# Mutating a minibinder against an NADPH-dependent FMN reductase

The target was an NADPH-dependent FMN reductase from Micrococcales.

Target sequence: MSTVNISIITGGLALHSSSAQLADRFKDAVKAEATNRDLQPSIRTHHLSQYCYEIADFISNGYPEGELEALIAEVQDTDGIITVSPTFQASYSGLFKSFWDLLSMDDVAGTPTILGATGGSPRQSMVLDYAMRPLFTFLHADVVPTAIYATPNDLSVTETLAERVHQSARELLDRIQRRARN

Starting binder sequence: GPLSIAEKLKQVADDPSSPYAELARSAYDFIAANPGGDDKELLKEHFRQYGDLFSDQPGPFRRKLVELVR

This is the structural model for those sequences.
């Protein structure tokens, strides 16, 4: 049984956000898919809403310390990333972008990554392609093909997203395992 | 004894191979212009005043310099 470290980073403004709900779906799917692979996932979830002041302080004074420094170090070392943002003003949240602006390609290149987004309208699903994917492609993260956009209606019914969420989880674990063998 | 932040900044500034040499020089000069101040607090104040002057990716750039000098 091999341990794999996965970090979940959510960009909602509160602990109980739609982005946190979608992140929980990915977490559960990864646990279920790992059962069939002789893997022990070690999953840590971080809600950026709990880092608002530390992020703002870092933007102002440039000095990394405290729990934000520890989070950056975790992201640098993790085997896989799951990151989810609400769609605010047609893009990822300001909080989401503010955190990821603190990382460079040296920190996350090649890391298998699931992208998720939430929003009130199905018409905003392209946020994954015009905003989320370009950001992580610039950072050279290994973004998995299946990204998930979820409305509140999608999140209210477990079955609506299940197959695609599990596909993302399989894609993530496949990439983690391939990196470990090389 | 151990080097201060200002002394480590000078070492980085004096290293011609360091990508951080220009930022480190600017920060060192700022600290030296404020004798008796706390090096860490003066470094933070330098970052506030001179923000994006040294990199297109100032967040990671400043973070990496701090890792070298703290």
């Amino acid at each position: 049984m091999s341990t794999v470290n996965i970090s979940i980073i959510t960009g909602g403004l509160a602990l109980h956000s739609s982005s946190a709900q979608l992140a929980d779906r990915f977490k559960d799917a990864v646990k279920a898919e790992a059962t069939n692979r002789d893997l022990q996932p070690s999953i840590r979830t971080h809600h950026l809403s709990q880092y608002c002041y530390e992020i703002a302080d870092f933007i102002s004074n440039g000095y990394p310390e405290g729990e934000l420094e520890a989070l950056i170090a975790e992201v640098q070392d993790t085997d896989g990333i799951i990151t989810v943002s609400p769609t605010f003003q047609a893009s990822y949240s300001g909080l989401f972008k503010s955190f990821w602006d603190l990382l460079s390609m040296d920190d996350v290149a090649g890391t298998p990554t699931i992208l998720g987004a939430t929003g009130g309208s199905p018409r905003q699903s392209m946020v994954l392609d015009y905003a989320m994917r370009p950001l992580f492609t610039f950072l050279h993260a290994d973004v998995v093909p299946t990204a998930i956009y979820a409305t509140p209606n999608d999140l209210s019914v477990t079955e609506t997203l299940a197959e695609r969420v599990h596909q993302s989880a399989r894609e993530l674990l496949d990439r983690i395992q391939r990196r470990a063998r090389n | 004894g151990p080097l201060s932040i200002a002394e480590k900044l000078k070492q980085v500034a004096d290293d011609p191979s360091s990508p951080y040499a220009e930022l480190a020089r600017s920060a060192y000069d700022f600290i030296a212009a404020n004798p008796g101040g706390d090096d860490k607090e003066l470094l933070k104040e330098h970052f506030r005043q001179y923000g994006d002057l040294f990199s297109d990716q100032p967040g990671p750039f400043r973070r990496k310099l701090v890792e070298l000098v703290r």

All structures and effects described here were computed predictions, and none was measured.

## Variant 1: R63K

Arg63, in the binder's fourth helix, lay against target Phe58, Pro64 and Ile72, hydrogen-bonded to the Leu102 backbone and formed a salt bridge with Asp107. R63K was predicted to loosen the binder's hold relative to the parent sequence, here the starting design. The variant could not be placed reliably on the target. Lysine kept the charge, so the site probably also needed arginine's reach and its flat, hydrogen-bonding guanidinium group.

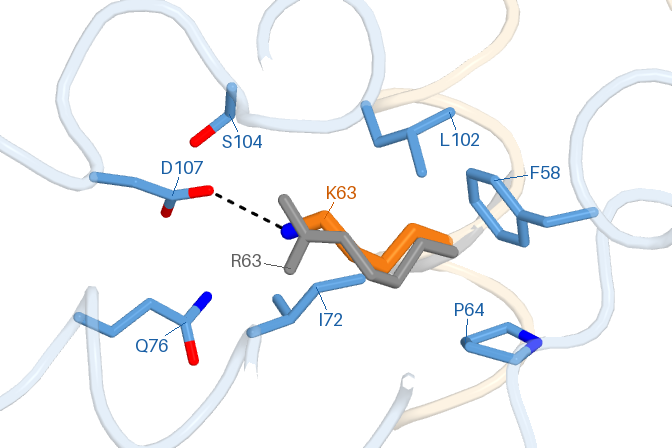
R63K, with the old side chain in gray, the new one in orange and target residues, including Phe58, Leu102 and Asp107, in blue. Only one of the repeated predictions is pictured each time, with dashes for its possible hydrogen bonds; the discussion ignores those that don't recur across predictions.

## Variant 2: R63Q

R63Q replaced the same arginine, which spanned target Phe58, Pro64, Ile72, Leu102 and Asp107, with a neutral amide. The modelled result was a large regression from the parent sequence, and the binding geometry was again uncertain. Glutamine lacks the charge as well as the guanidinium group, which may explain why it cost more than lysine.

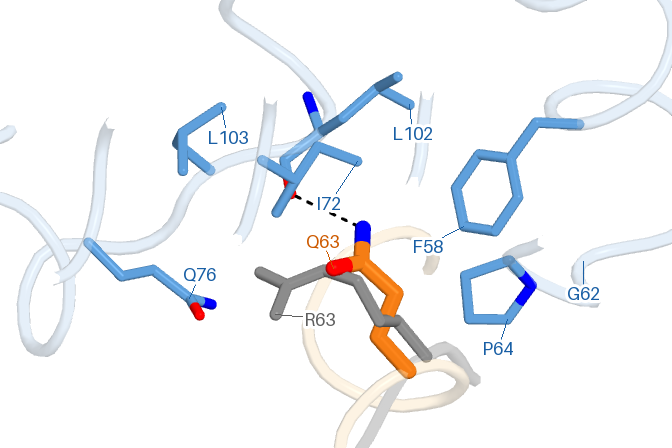
R63Q with target Phe58, Pro64, Ile72 and Leu102.

## Variant 3: V66K

Binder Val66, in helix 4, rested on Tyr63 and Pro64 in a target loop. According to the prediction, V66K made the binder worse at holding the target. No dependable arrangement of the complex emerged. A long, charged side chain was probably a poor substitute for a compact, nonpolar one against these two rings.

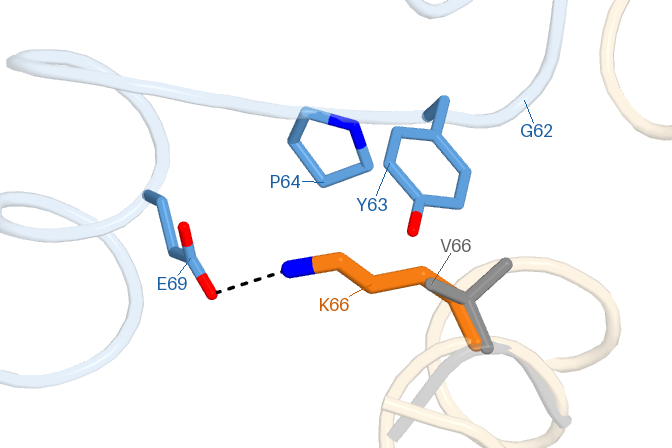
V66K with target Tyr63, Pro64 and Glu69.

## Variant 4: P60V

Binder Pro60, near the start of helix 4, sat against target Leu102, Leu103 and Ser104. P60V impaired predicted binding and left the binder's position in doubt. Valine is similarly small and nonpolar, so proline's ring shape or its restraint on the backbone may have been what mattered.

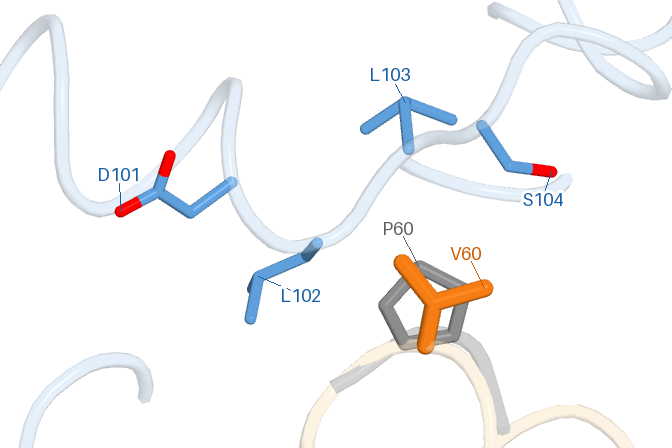
P60V with target Leu102, Leu103 and Ser104.

## Variant 5: E67L

Binder Glu67, in helix 4, had no consistent contact with the target. E67L enhanced the computed affinity, and the variant became the parent sequence.

Leu67 packed against target Pro64. Binder Arg63 exchanged its bonds to target Leu102 and Asp107 for a salt bridge with Glu69 and a hydrogen bond to Gln76, while binder Arg70 lost its salt bridge with Glu69. The benefit could have come from the nonpolar contact, the rearrangement or the removal of a negative charge near an acidic surface.

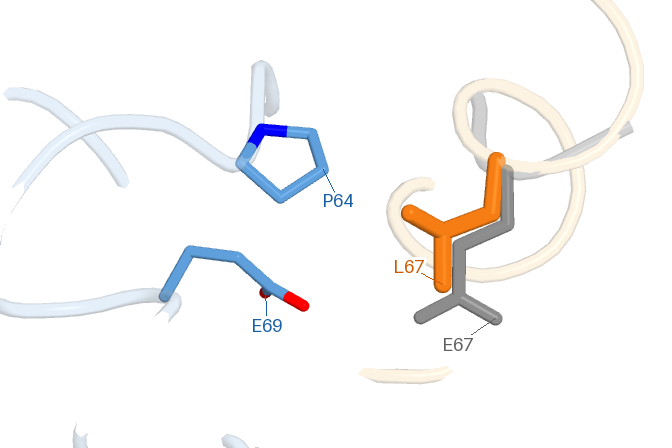
E67L with target Pro64 and Glu69.

## Variant 6: K64A

Binder Lys64, in helix 4, hydrogen-bonded to target Ser104 and paired with Asp107. K64A was predicted to be inferior to the parent sequence in binding the target. Ala64 made no lasting contact, although binder Arg48 gained a hydrogen bond to target Asn61. That gain apparently could not offset losing both of the lysine's polar interactions.

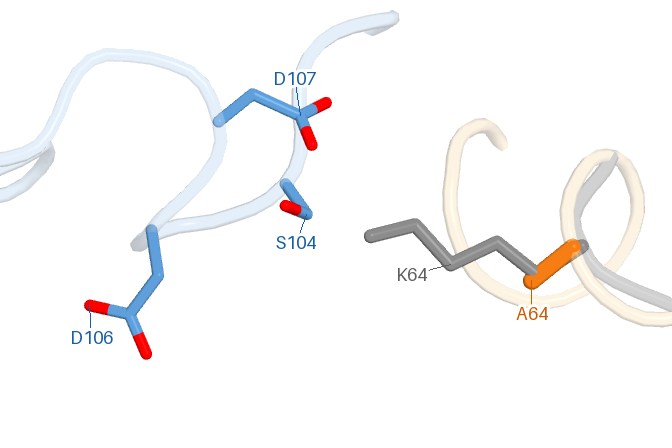
K64A with target Ser104, Asp106 and Asp107.

## Variant 7: K44A

Lys44, in the binder's third helix, lay along target Asn61 and Tyr63 and formed a salt bridge with Glu65. K44A left the modelled hold looser than that of the parent sequence. Of those partners, alanine kept only Asn61. Binder Phe47 lost contact with that asparagine, while binder Arg48 reached target Ser60. A methyl group was probably too short to cover the tyrosine, and it offered the glutamate no charge.

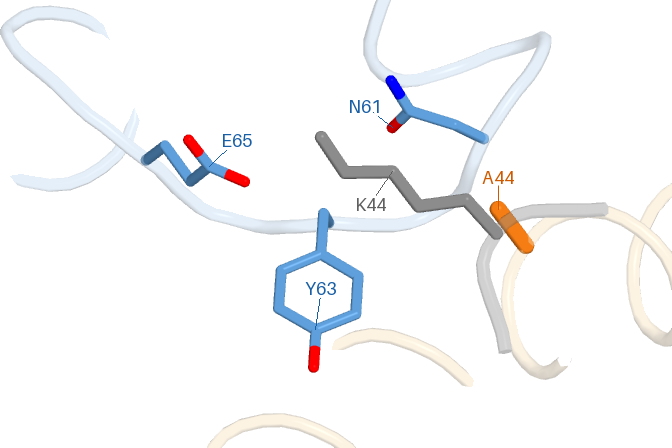
K44A with target Asn61, Tyr63 and Glu65.

## Variant 8: R62M

Binder Arg62, in helix 4, packed against target Gly62 and hydrogen-bonded to the backbone of target Ile59. R62M was a predicted improvement on the parent sequence and was carried forward with E67L.

Met62 kept the glycine contact but not the hydrogen bond. Binder Phe47 now touched target Ser60, and binder Arg48 hydrogen-bonded to target Asn61. Glycine leaves its backbone exposed, and a slender, uncharged side chain may have covered it at less cost while letting helix 3 settle.

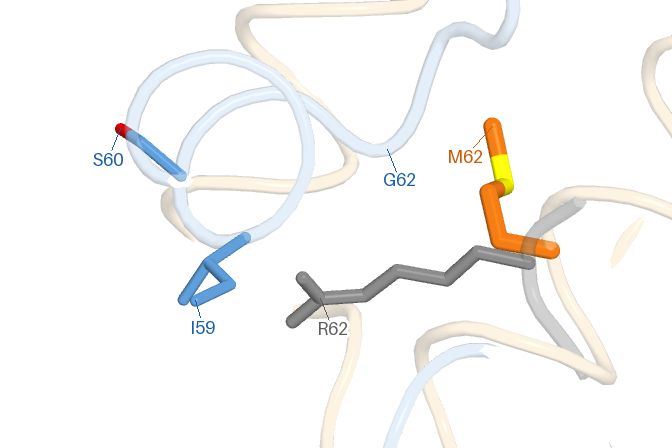
R62M with target Ile59, Ser60 and Gly62.

## Variant 9: M62F

The binder's new Met62 contacted only target Gly62. According to the prediction, M62F weakened the binder's grip. Phe62 still lay on the glycine, and binder Leu67 recovered a contact with target Pro64 that had lapsed in the parent sequence. The contacts therefore did not explain the decline, though a rigid ring may have fitted less easily than flexible methionine.

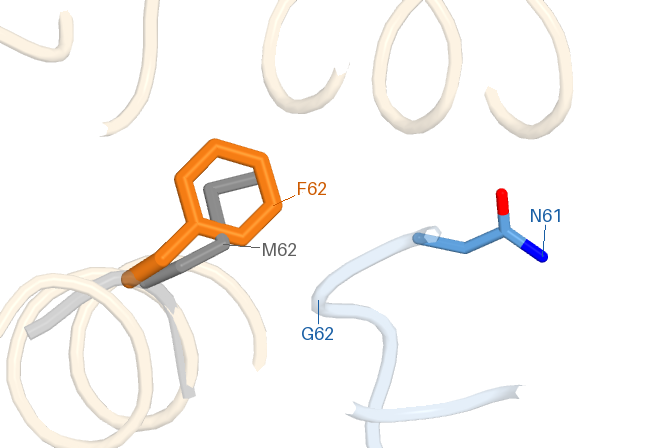
M62F with target Asn61 and Gly62.

## Variant 10: K40E

Binder Lys40, in helix 3, leaned on target Tyr63 and formed a salt bridge with Glu65. The charge reversal K40E impaired computed binding. Glu40 still touched the tyrosine but placed a negative charge beside target Glu65, and binder Arg48 lost its hydrogen bond to target Asn61. Turning an attraction into a repulsion was the likeliest cause.

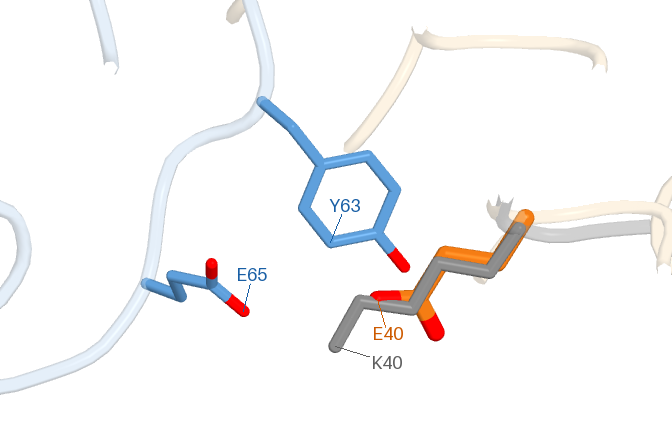
K40E with target Tyr63 and Glu65.

## Variant 11: V66M

V66M lengthened the binder side chain resting on target Tyr63 and Pro64 while keeping it nonpolar. Predicted affinity fell sharply. Met66 touched both residues, but binder Leu43 lost contact with the tyrosine. The longer chain probably disturbed the packing shared by helices 3 and 4, suggesting that size, and not just charge, had also counted against lysine here.

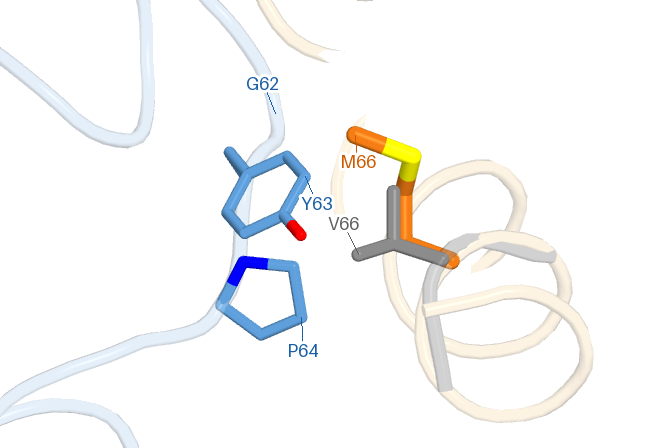
V66M with target Gly62, Tyr63 and Pro64.

## Variant 12: R70W

Arg70, the binder's last residue, lay beyond helix 4 and hydrogen-bonded to the backbone of target Pro64. R70W was predicted to bind far less well than the parent sequence. The complex had no trustworthy geometry to inspect. Tryptophan may have been too bulky, and it removed a positive charge from the neighborhood of target Glu65 and Glu69.

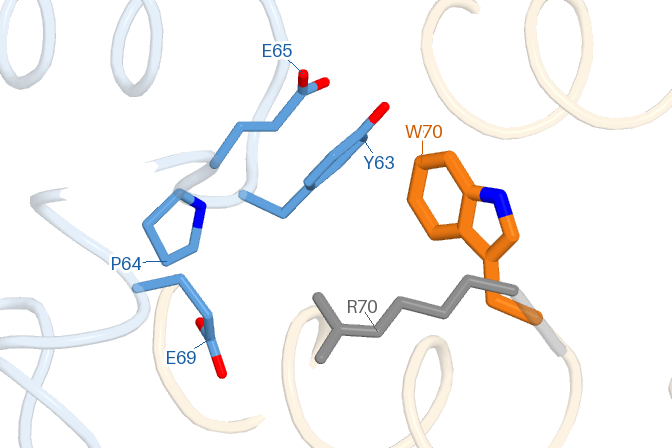
R70W with target Tyr63, Pro64, Glu65 and Glu69.

## Variant 13: R70Y

R70Y offered a smaller ring and a hydroxyl group in place of the arginine that bonded to the target's Pro64 backbone. The modelled hold was much looser than that of the parent sequence, and the binder's placement was uncertain. Both aromatic residues can donate a hydrogen bond, so that ability alone seemed insufficient without arginine's flexibility or charge.

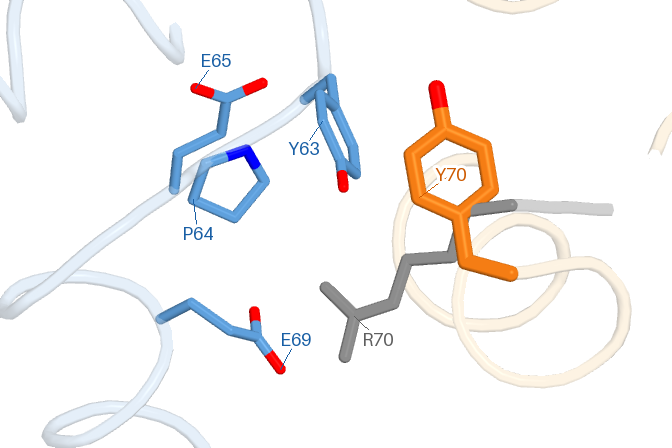
R70Y with target Tyr63, Pro64, Glu65 and Glu69.

## Variant 14: G59L

Binder Gly59, at the start of helix 4, only grazed target Phe58. G59L improved on the parent sequence in the prediction and was retained with R62M and E67L. Leu59 packed against target Ile59 and Leu102. It probably filled space that glycine had left empty, burying nonpolar surface on both proteins.

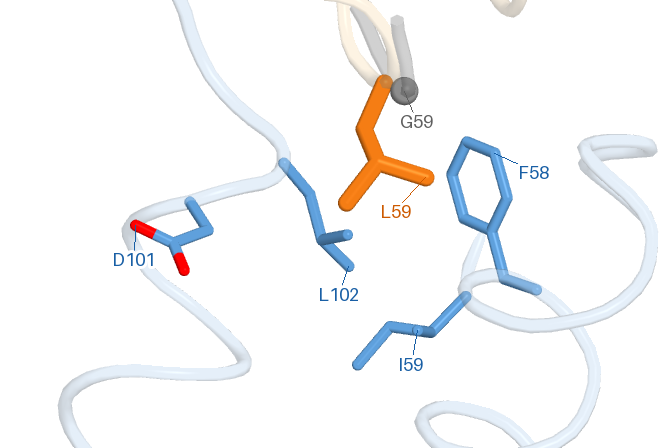
G59L with target Phe58, Ile59 and Leu102.

## Variant 15: K44S

Binder Lys44 still lay along target Asn61 and Tyr63, although it no longer paired with Glu65. According to the prediction, K44S made the binder worse at holding the target. Ser44 touched target Asn61 and hydrogen-bonded to its backbone, but the tyrosine contact disappeared, as did the bond from binder Arg48 to Asn61. Alanine had also fallen short of the tyrosine, so lysine's length was probably important.

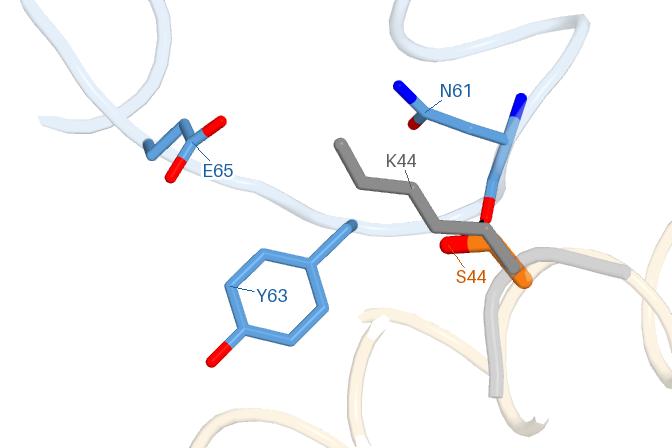
K44S with target Asn61, Tyr63 and Glu65.

## Variant 16: V66W

V66W put the largest side chain where binder Val66 met target Tyr63 and Pro64. The mutation severely impaired modelled binding. Trp66 kept only the tyrosine contact, and binder Leu43 again lost its own contact with that residue, while binder Gln57 reached target Ser104. As with methionine, extra bulk appeared to disrupt a close fit.

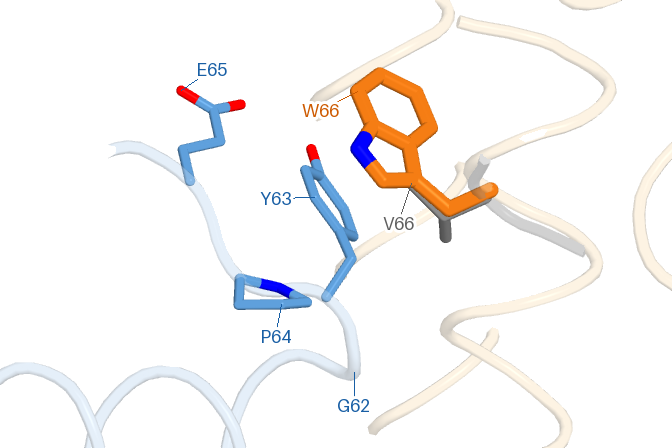
V66W with target Gly62, Tyr63 and Pro64.

## Variant 17: L59F

Binder Leu59 lay against target Ile59 and Leu102. L59F diminished the computed affinity. Phe59 kept both contacts and added target Asp101, so the decline did not reflect a lost partner. The ring may have been too large for a space that suited leucine, or poorly matched to the charged aspartate.

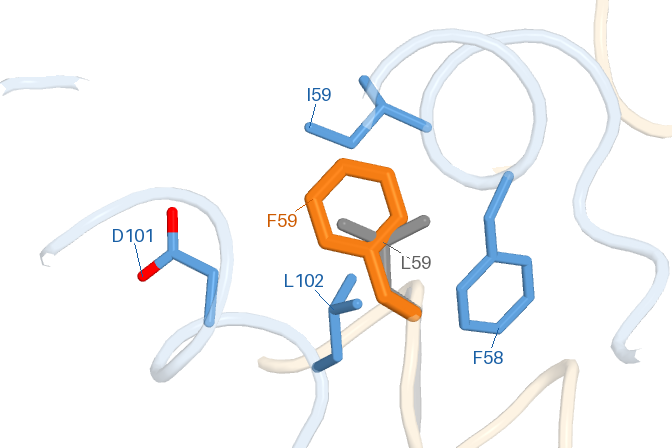
L59F with target Ile59, Asp101 and Leu102.

## Variant 18: R70M

In the current parent sequence, binder Arg70 only brushed target Tyr63, Pro64 and Glu69. R70M was predicted to be the inferior binder, even though Met70 packed against the tyrosine. Direct contacts did not account for this result. All three replacements at this position removed a positive charge, so longer-range attraction to the acidic target surface was a plausible explanation.

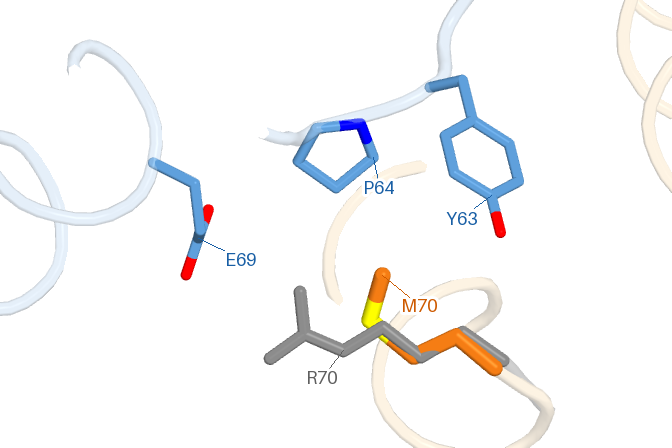
R70M with target Tyr63, Pro64 and Glu69.

## The resulting design

The best design was G59L/R62M/E67L. It was predicted to bind far better than the starting sequence, and its interface was modelled with confidence.

Final binder sequence: GPLSIAEKLKQVADDPSSPYAELARSAYDFIAANPGGDDKELLKEHFRQYGDLFSDQPLPFMRKLVLLVR

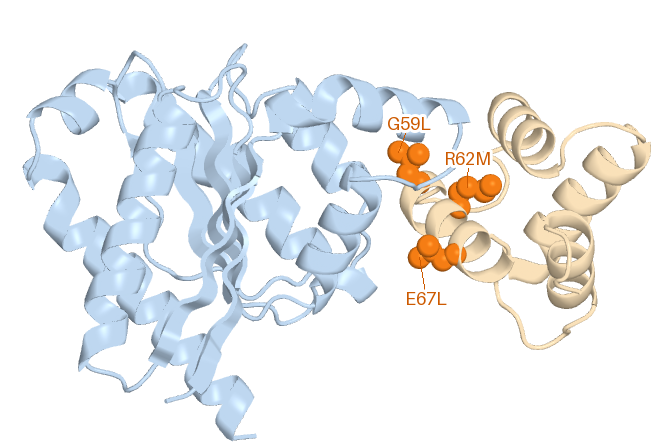
The whole final complex, with the target in pale blue, the binder in pale orange and the side chains changed by G59L/R62M/E67L as orange spheres.

## What the target wanted from a binder

The predictions favored close packing around the target's Gly62–Tyr63–Pro64 loop. Binder Lys40, Leu43, Lys44 and Val66 shared the tyrosine, while Phe47 and Arg48 met target Asn61, although Leu43, Phe47 and Arg48 were never mutated. Compact valine was preferred at binder position 66, and long lysine at 44.

Nonpolar side chains of moderate size were favored at three binder positions: leucine at 59 against target Ile59 and Leu102, methionine at 62 over target Gly62, and leucine at 67, though its contact with target Pro64 did not persist. Proline was preferred at binder position 60.

Positive charge suited the acidic surroundings. Binder Lys40 paired with target Glu65, Lys64 with Asp107, and Arg63 with Glu69. Even lysine was a poorer choice at binder position 63, and Arg70 was worth keeping despite its slight contact.

The predictions argued against removing or reversing these charges, enlarging binder Val66, or placing aromatic rings at binder positions 59, 62 and 70.